# Nanobody variants against a Clostridium bacteriocin

Target, a bacteriocin from Clostridium: MLVKFKNIGHSKKNFEKEIEEINYEKMLSCVTPYCCSSASSICFSFTNKEKTKGNVNANFHTIGYFEIVC

Starting nanobody, numbered sequentially along the chain: ELQLVESGGGLVQAGGSLTVSCAASGDTISIYNLGWSRQAPGKERELVAEIKVSGRIIYADTVKGRFTISRDNAKNTLYLQMNSLKPEDTAMYYCAAQNPRDFSGGPHWGQGTQVTVSG

Folding the sequences together gives this model.
Amino acid sequence: MLVKFKNIGHSKKNFEKEIEEINYEKMLSCVTPYCCSSASSICFSFTNKEKTKGNVNANFHTIGYFEIVC
Amino acid sequence: ELQLVESGGGLVQAGGSLTVSCAASGDTISIYNLGWSRQAPGKERELVAEIKVSGRIIYADTVKGRFTISRDNAKNTLYLQMNSLKPEDTAMYYCAAQNPRDFSGGPHWGQGTQVTVSG
């Protein structure tokens, strides 16, 4: 599955990653190299019913976005 | 599904103490990262304290040493003990929860409880 990351962190980094499955560990490893803040505070939440779009959150607040391309 | 209700806010004199509580229902808090954020008039909401599923705790620098976050999984409740209160601590205090393992599991927010510190 291809995941597009948009506006990640303070520098608003855009990038894409190929991952085998959507889980916390895989998603965290994708964003960690591009975040200035501690990775221990990062979480993810879906924003649509199809579970194809979501937010990247730090300390409960949105710091970027993701989209799963199928 | 998870619902959060804050309580315990009020008016307190500078230098005083206050405890705010967040009662959760609909799911167990033991699987969530839990936190308190606050918002003063005209300011953005800011993190005050967070307790992770692992038990790790993070405090904002402005409250470190004065505030203590804790949880009671048996009562399904999150607490924030606030000591040595200052007028600049005046804000609406919000409870938050997010399940790091379930991308449909948050963030959940309560309605907030007002804390006013007069000085």

All structures and binding effects here are computed predictions rather than measurements.

## Mutant 1

The binder takes Ile58 to Arg in CDR2, with Arg101 to Gly and Phe103 to Gln in CDR3. Ile58 grazes target Ser41, and Arg101 forms a salt bridge with target Glu25. Phe103 lies against target Ile22, Tyr24, Met27, Phe44 and Phe46, sharing a backbone hydrogen bond with the last.

If we introduce these substitutions, we see far looser predicted binding. No reliable pose emerges, plausibly because a charge pair and a hydrophobic anchor disappear together.

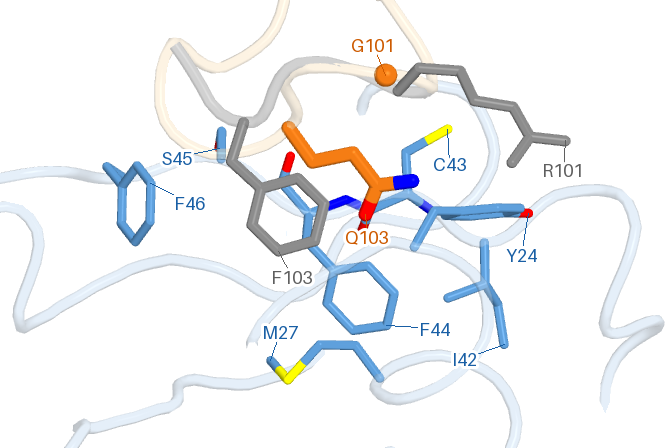
Phe103 to Gln and Arg101 to Gly on the reference pose near target Tyr24, Met27, Phe44 and Phe46, with old side chains gray, new ones orange and target residues blue. Throughout, dashed lines are the polar contacts of just the one model drawn; the discussion ignores those that don't recur across predictions.

## Mutant 2

Leu34 to Met in CDR1 joins Ala97 to Phe and Arg101 to Asn in CDR3. Leu34 and Ala97 skim target Phe60, while Arg101 pairs with target Glu25.

This variant loses much of its predicted affinity and cannot be placed with confidence. Neutral Asn cannot keep the salt bridge, though the other substitutions may also contribute.

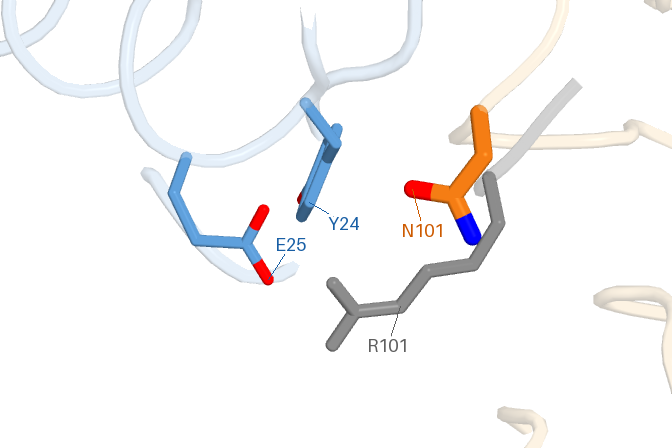
Arg101 to Asn on the reference pose, beside target Tyr24 and Glu25.

## Mutant 3

The substitutions are Asn33 to Met in CDR1, with Phe103 to Asp and Pro107 to Phe in CDR3. Asn33 rests on target Phe60, Phe103 fills the hydrophobic patch, and Pro107 brushes target Ser45, Asn57 and Phe60.

Probably, by prediction, these leave the binder holding the target far less tightly. The pose is unresolved; burying a carboxylate among nonpolar residues is one likely cost.

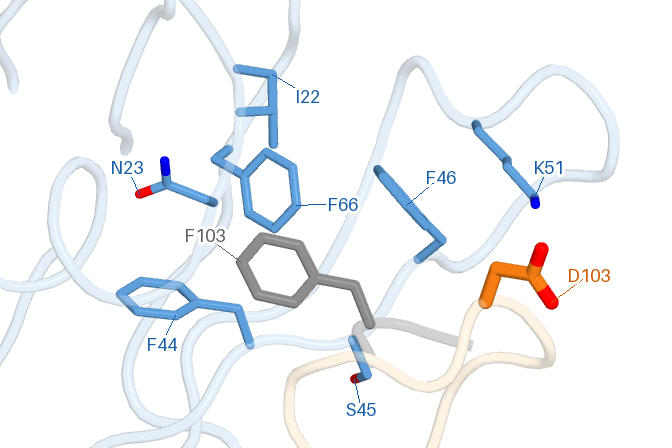
Phe103 to Asp on the reference pose, near target Ile22, Phe44 and Phe46.

## Mutant 4

Gly35 to Leu in CDR1 accompanies Arg101 to Gly and Pro107 to Ala. Gly35 and Pro107 lightly touch target Phe60, and Arg101 bridges to target Glu25.

Binding is computed for this variant, and the result is a large loss relative to the reference. With no dependable pose, crowding at position 35 and the missing salt bridge are only candidate causes.

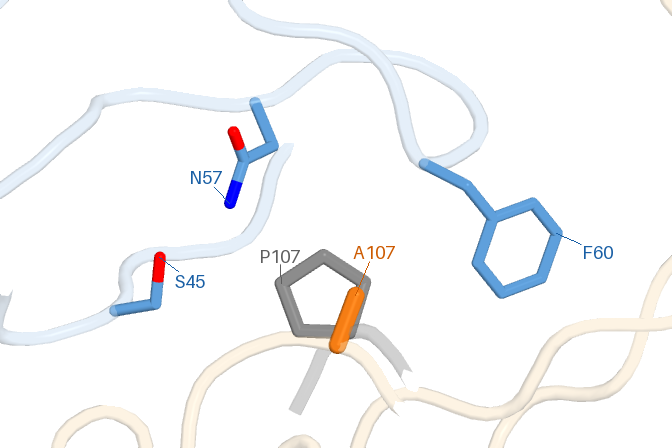
Pro107 to Ala on the reference pose, near target Ser45, Asn57 and Phe60.

## Mutant 5

CDR3 takes Ala96 to Tyr, Ala97 to Ile and Pro107 to Ile. Ala96 sits against target Phe60, which the other two only graze.

Flagging this set: probably far looser than the reference, as modelled. No convincing complex forms. Tyr may be too large for the space beside target Phe60, but its effect is not isolated.

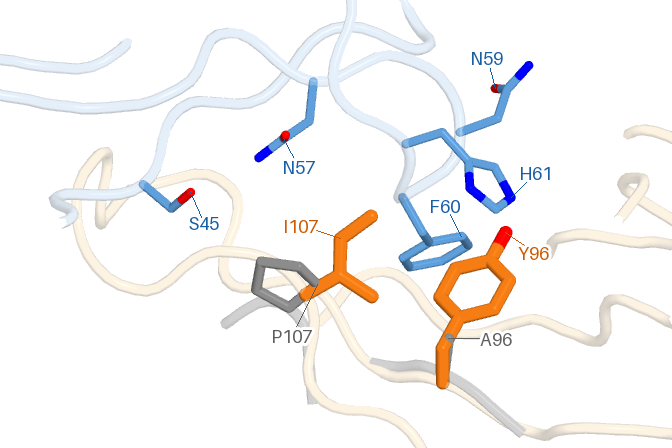
Pro107 to Ile and Ala96 to Tyr on the reference pose, near target Asn57, Phe60 and His61.

## Mutant 6

CDR3 takes Ser104 to Asp, Gly106 to Ala and Pro107 to Ala. Ser104 skims target Phe46 and Lys51, and the others brush target Ser45.

Entry for this trio against the target: a large predicted regression from the reference. The pose is uncertain, and such faint contacts do not explain the loss. The loop's shape may depend on its Gly.

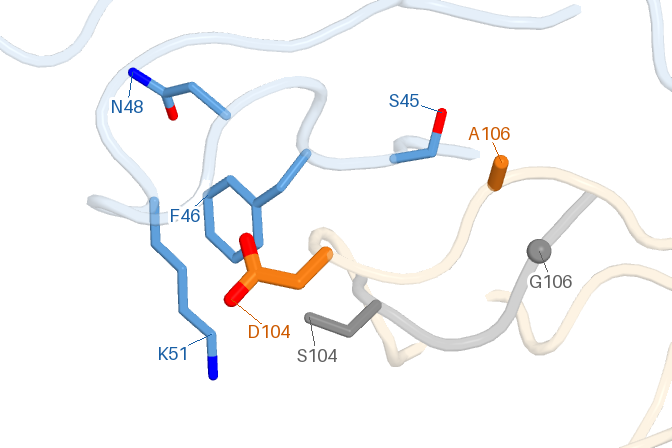
Ser104 to Asp and Gly106 to Ala on the reference pose, near target Ser45, Phe46 and Lys51.

## Mutant 7

This mutant combines Asn33 to Val, Lys52 to Ala and Phe103 to Met. Asn33 contacts target Phe60, Lys52 in CDR2 hydrogen-bonds to target Ser40 and Ser41, and Phe103 occupies the hydrophobic patch.

If we introduce all three, we see roughly steady predicted binding, and the reference stays. Val33 still meets target Phe60. Met103 keeps the backbone bond and contacts target Ile22, Phe44, Phe46 and Phe66, suggesting that another nonpolar side chain can serve. Ala52 loses the hydrogen bonds, perhaps offset by new ones from binder Glu50 and Gln98 to target Asn59 and Ser45, respectively.

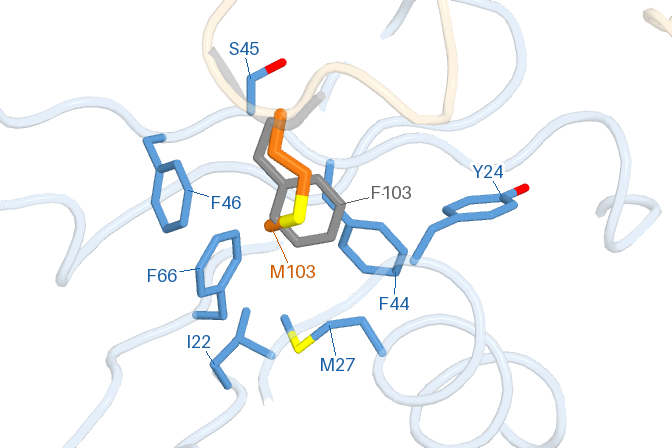
Phe103 to Met among target Ile22, Phe44, Phe46 and Phe66.

## Mutant 8

Lys52 to Tyr comes with Ala97 to Tyr and Arg101 to Lys. Lys52 bonds to target Ser40 and Ser41, Ala97 grazes target Phe60, and Arg101 pairs with target Glu25.

The variant loses predicted affinity heavily and has no trustworthy pose. Position 101 remains positive, so added aromatic bulk or the loss of Arg's reach may be responsible.

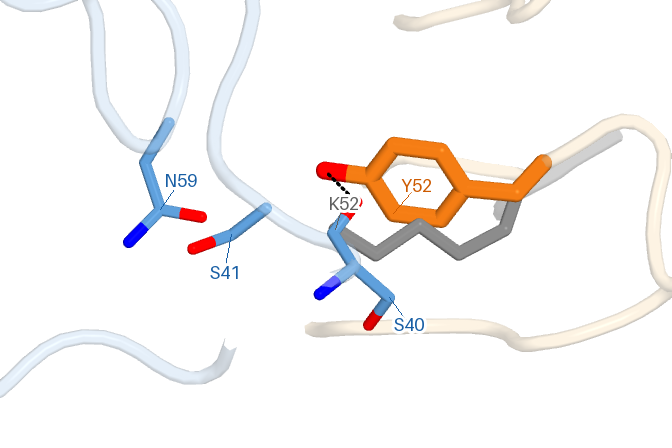
Lys52 to Tyr near target Ser40, Ser41 and Asn59.

## Mutant 9

The substitutions are Leu34 to Phe, Arg56 to Gly and Ala97 to Ile. Leu34 and Ala97 skim target Phe60, while Arg56 in CDR2 brushes target Ser40.

Probably, these leave the modelled binder holding the target more tightly, and it becomes the reference. Phe34 and Ile97 remain marginal contacts, and Gly56 makes no lasting one. Binder Ser37 gains a hydrogen bond to target His61 and binder Lys52 settles against target Ser41, while binder Leu47 leaves target Phe60. The benefit appears indirect and cannot be assigned to one substitution.

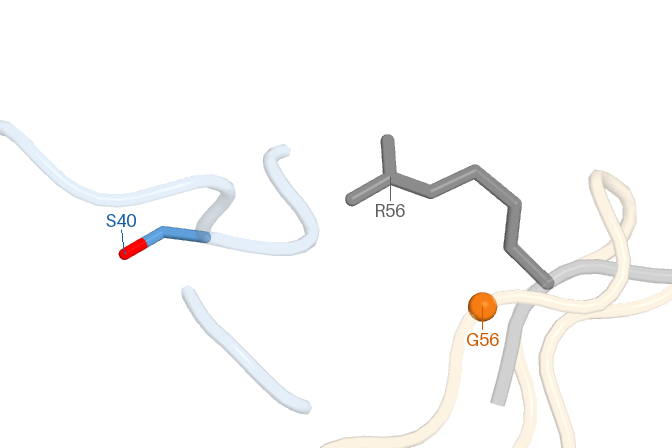
Arg56 to Gly near target Ser40.

## Mutant 10

CDR3 takes Gln98 to Phe, Ser104 to Glu and Gly106 to Asn. Gln98 lies against target Cys43 and Phe60, Ser104 skims target Phe46 and Lys51, and Gly106 grazes target Ser45.

Computed binding shows a large loss relative to the reference, with no settled pose. As in mutant 6, position 104 turns acidic and Gly106 is replaced, though bulk at 98 could also matter.

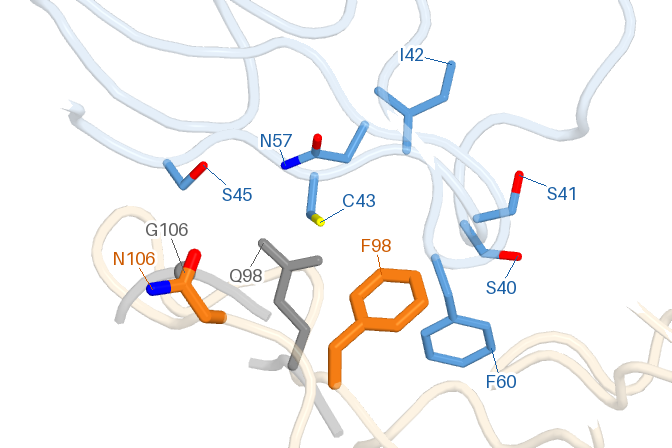
Gln98 to Phe and Gly106 to Asn near target Cys43, Ser45 and Phe60.

## Mutant 11

Phe34 to Leu and Ile97 to Ala restore starting residues, alongside Ser54 to Asp in CDR2. Phe34 and Ile97 hardly reach target Phe60, and Ser54 has no consistent partner.

Flagging this combination: probably tighter than the reference in prediction, and carried forward. Asp54 hydrogen-bonds to target Ser40, a likely contributor since carboxylates are good acceptors. Binder Lys52 gains a bond to target Ser38, while binder Leu47 and Pro100 meet target Phe60 and Cys43, respectively. Of mutant 9's substitutions, only Gly56 remains.

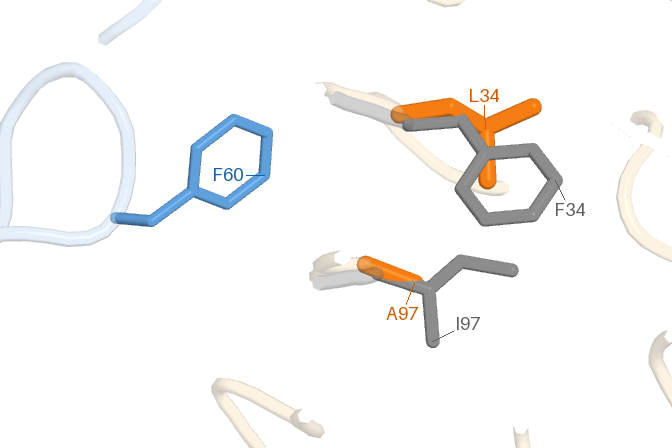
Phe34 to Leu and Ile97 to Ala near target Phe60.

## Mutant 12

Pro107 to Leu is made alone. In the current reference, Pro107 rests against target Phe60.

Entry for Pro107 to Leu: a predicted improvement, adopted as the reference. Leu keeps that contact, and binder Ser104 gains a hydrogen bond to target Lys51, although binder Gln98 leaves target Phe60. Leu may fit the ring well while freeing the loop from proline's constraint. Ala, Ile and Phe appeared here only in combinations, so their own effects are unknown.

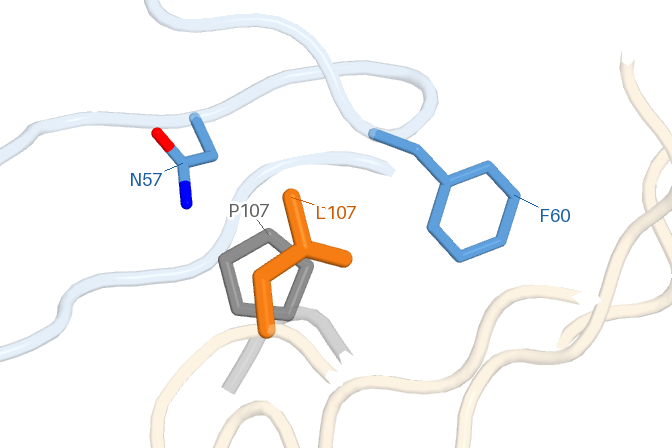
Pro107 to Leu beside target Asn57 and Phe60.

## Mutant 13

Asp54 to Leu joins Arg101 to Lys and Ser104 to Gly. Asp54 bonds to target Ser40, Arg101 engages target Tyr24 and Glu25, and Ser104 bonds to target Lys51.

If we introduce these, we see much looser modelled binding. Leu54 has no stable contact, and Lys101 only grazes target Tyr24. Gly104 forms backbone bonds with target Phe44 and Phe46, apparently too little compensation. Positive charge alone seems insufficient to preserve the salt bridge.

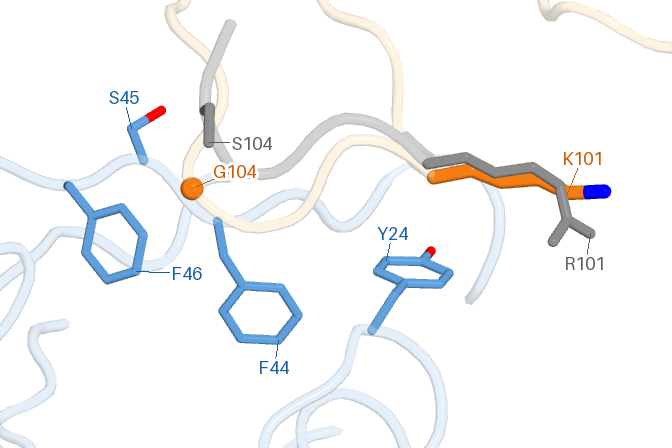
Ser104 to Gly and Arg101 to Lys near target Tyr24, Phe44 and Phe46, with the old binder laid onto the new pose.

## Mutant 14

Ala97 to Asp changes a residue that only skims target Phe60.

The variant loses a great deal of predicted affinity and lacks a credible pose. So slight a contact does not explain this. Since Ile was tolerated in mutant 9, charge at the base of CDR3 is a likelier problem than size.

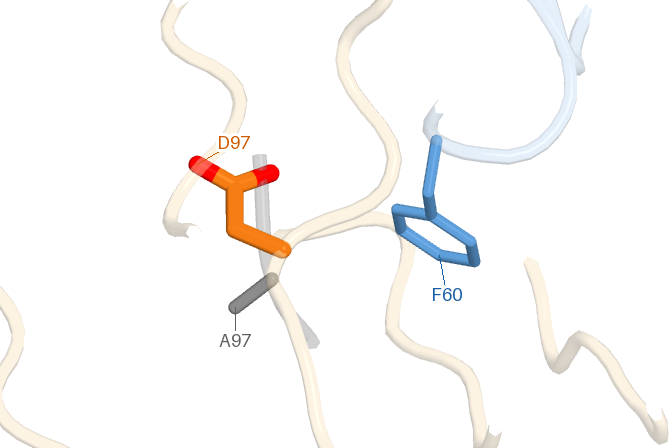
Ala97 to Asp on the reference pose, near target Phe60.

## Mutant 15

Ser104 to Phe replaces the hydrogen-bond partner of target Lys51.

The substitution is expected to leave the binder holding the target far less tightly. The pose shifts, with Phe104 against target Ile22, Asn23, Tyr24, Met27, Phe44 and Phe46. New framework hydrogen bonds appear, but binder Asn33 loses target Ser40 and Phe60. The new ring probably competes for the patch used by binder Phe103, pulling the interface out of register.

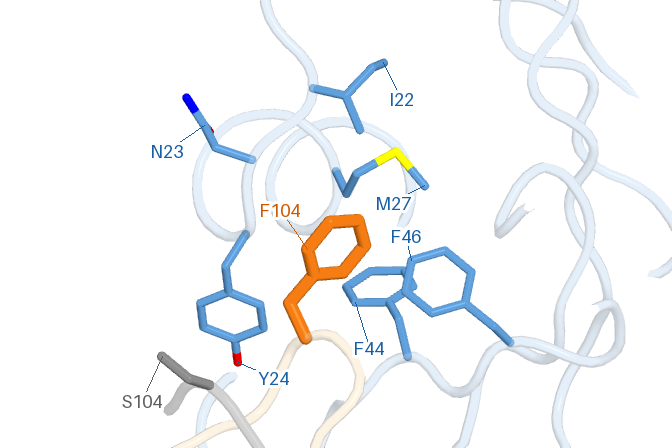
Ser104 to Phe near target Tyr24, Met27, Phe44 and Phe46, with the old binder laid onto the new pose.

## Mutant 16

Asn33 to Leu replaces a residue that now bonds to the backbone of target Ser40 and touches target Phe60.

Binding is computed, and the result is approximate parity with the reference, which is retained. Leu33 contacts target Ser41, Cys43 and Phe60, while binder Lys52 loses packing and binder Asp54 its bond to target Ser40. Added nonpolar contact seems to balance these losses.

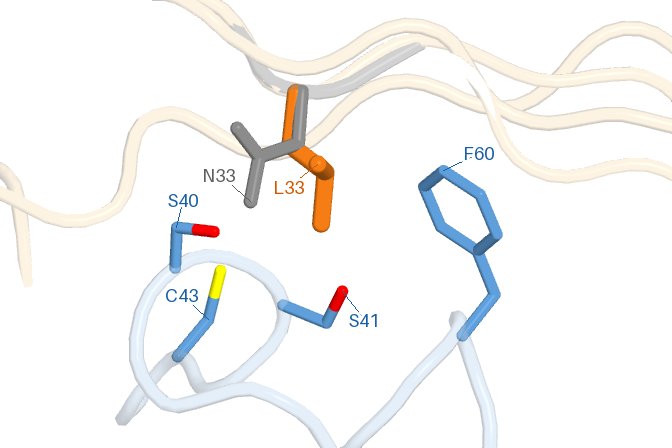
Asn33 to Leu among target Ser40, Ser41, Cys43 and Phe60.

## Mutant 17

CDR2 takes Glu50 to Arg and Asp54 to Glu, and CDR3 takes Pro100 to Gly. Glu50 bonds to target Ser41 and Asn59 and touches Phe60, Asp54 bonds to target Ser40, and Pro100 lies against target Tyr24 and Cys43.

Flagging these: predicted to be far looser than the reference. Arg50 keeps target Asn59 and Phe60 but loses Ser41, Glu54 finds no steady partner, and Gly100 scarcely reaches the target. The losses plausibly add up.

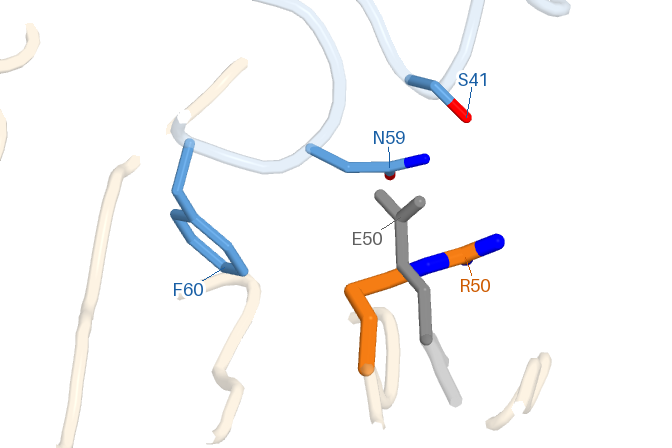
Glu50 to Arg near target Ser41, Asn59 and Phe60.

## Mutant 18

Phe103 to Lys changes only the residue lying against target Ile22, Tyr24, Met27, Phe44 and Phe46.

Entry for Phe103 to Lys: a large computed regression, with no reliable pose. Together with the Gln, Asp and Met mutants, this suggests that the patch needs an uncharged, hydrophobic partner.

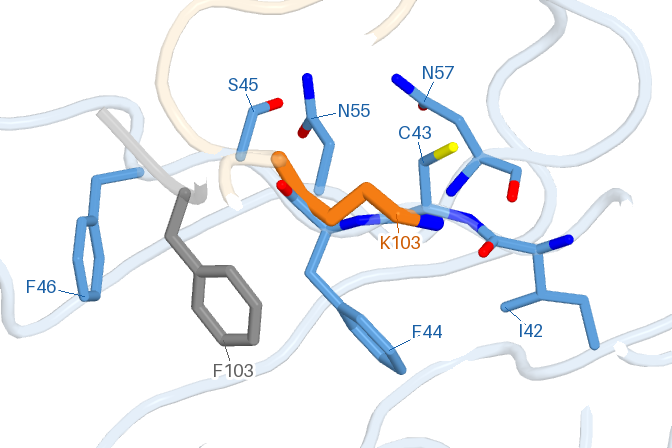
Phe103 to Lys on the reference pose, near target Phe44, Ser45 and Phe46.

## Mutant 19

Asp54 to Leu, now alone, replaces a hydrogen-bond partner of target Ser40.

If we introduce it, we see looser predicted binding. Leu54 makes no persistent contact. Binder Asn33 leaves target Phe60, and target Ser41 bonds to binder Lys52 instead of Glu50. This supports a contribution from Asp54, while suggesting that mutant 13's larger loss also involves its other substitutions.

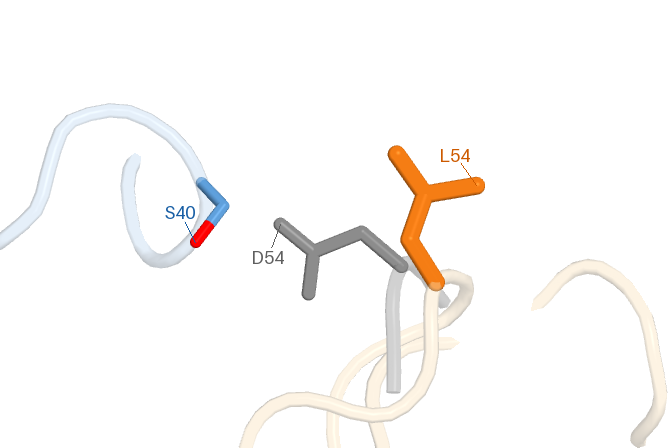
Asp54 to Leu near target Ser40.

## Final design and what the target favors

The best design is mutant 12, carrying Ser54 to Asp, Arg56 to Gly and Pro107 to Leu. Its predicted binding is far better than the start's, with moderate confidence in the modelled interface.

Final sequence: ELQLVESGGGLVQAGGSLTVSCAASGDTISIYNLGWSRQAPGKERELVAEIKVDGGIIYADTVKGRFTISRDNAKNTLYLQMNSLKPEDTAMYYCAAQNPRDFSGGLHWGQGTQVTVSG

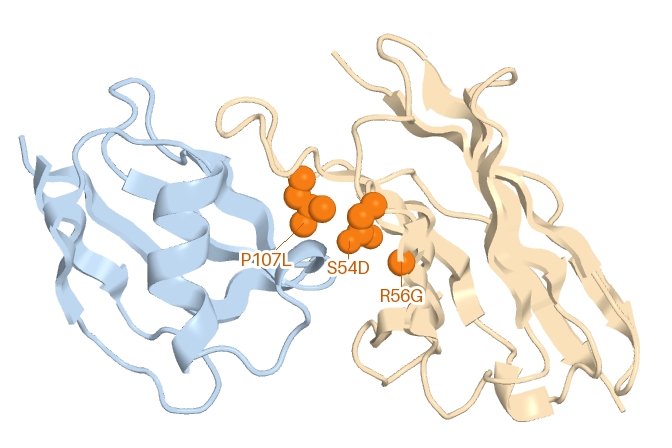
The final complex, with the target pale blue, the binder pale orange and side chains that differ from the start as orange spheres.

The predictions favor covering two hydrophobic sites. The target patch of Ile22, Tyr24, Met27, Phe44 and Phe46 takes binder Phe103 and its backbone hydrogen bond, with Met tolerated in one combination. Target Phe60 is surrounded by binder Asn33, Leu47, Glu50, Ala96, Leu107 and Trp109. Leu is preferred to Pro at 107, and position 33 also accepts moderately sized nonpolar residues.

Around these sites, the predictions favor specific polar partners. Binder Glu50, Lys52 and Asp54 share hydrogen bonds with target Ser38, Ser40, Ser41 and Asn59, and neither Leu nor the longer Glu keeps the bond at 54. Binder Arg101 pairs with target Glu25, and small, polar Ser104 reaches target Lys51.

They disfavor charge at binder position 103, Asp at 97, Phe at 104 and Leu at 54. Replacing binder Arg101 or Gly106, or enlarging Gly35 or Ala96, also looks risky, although that evidence comes only from combined substitutions.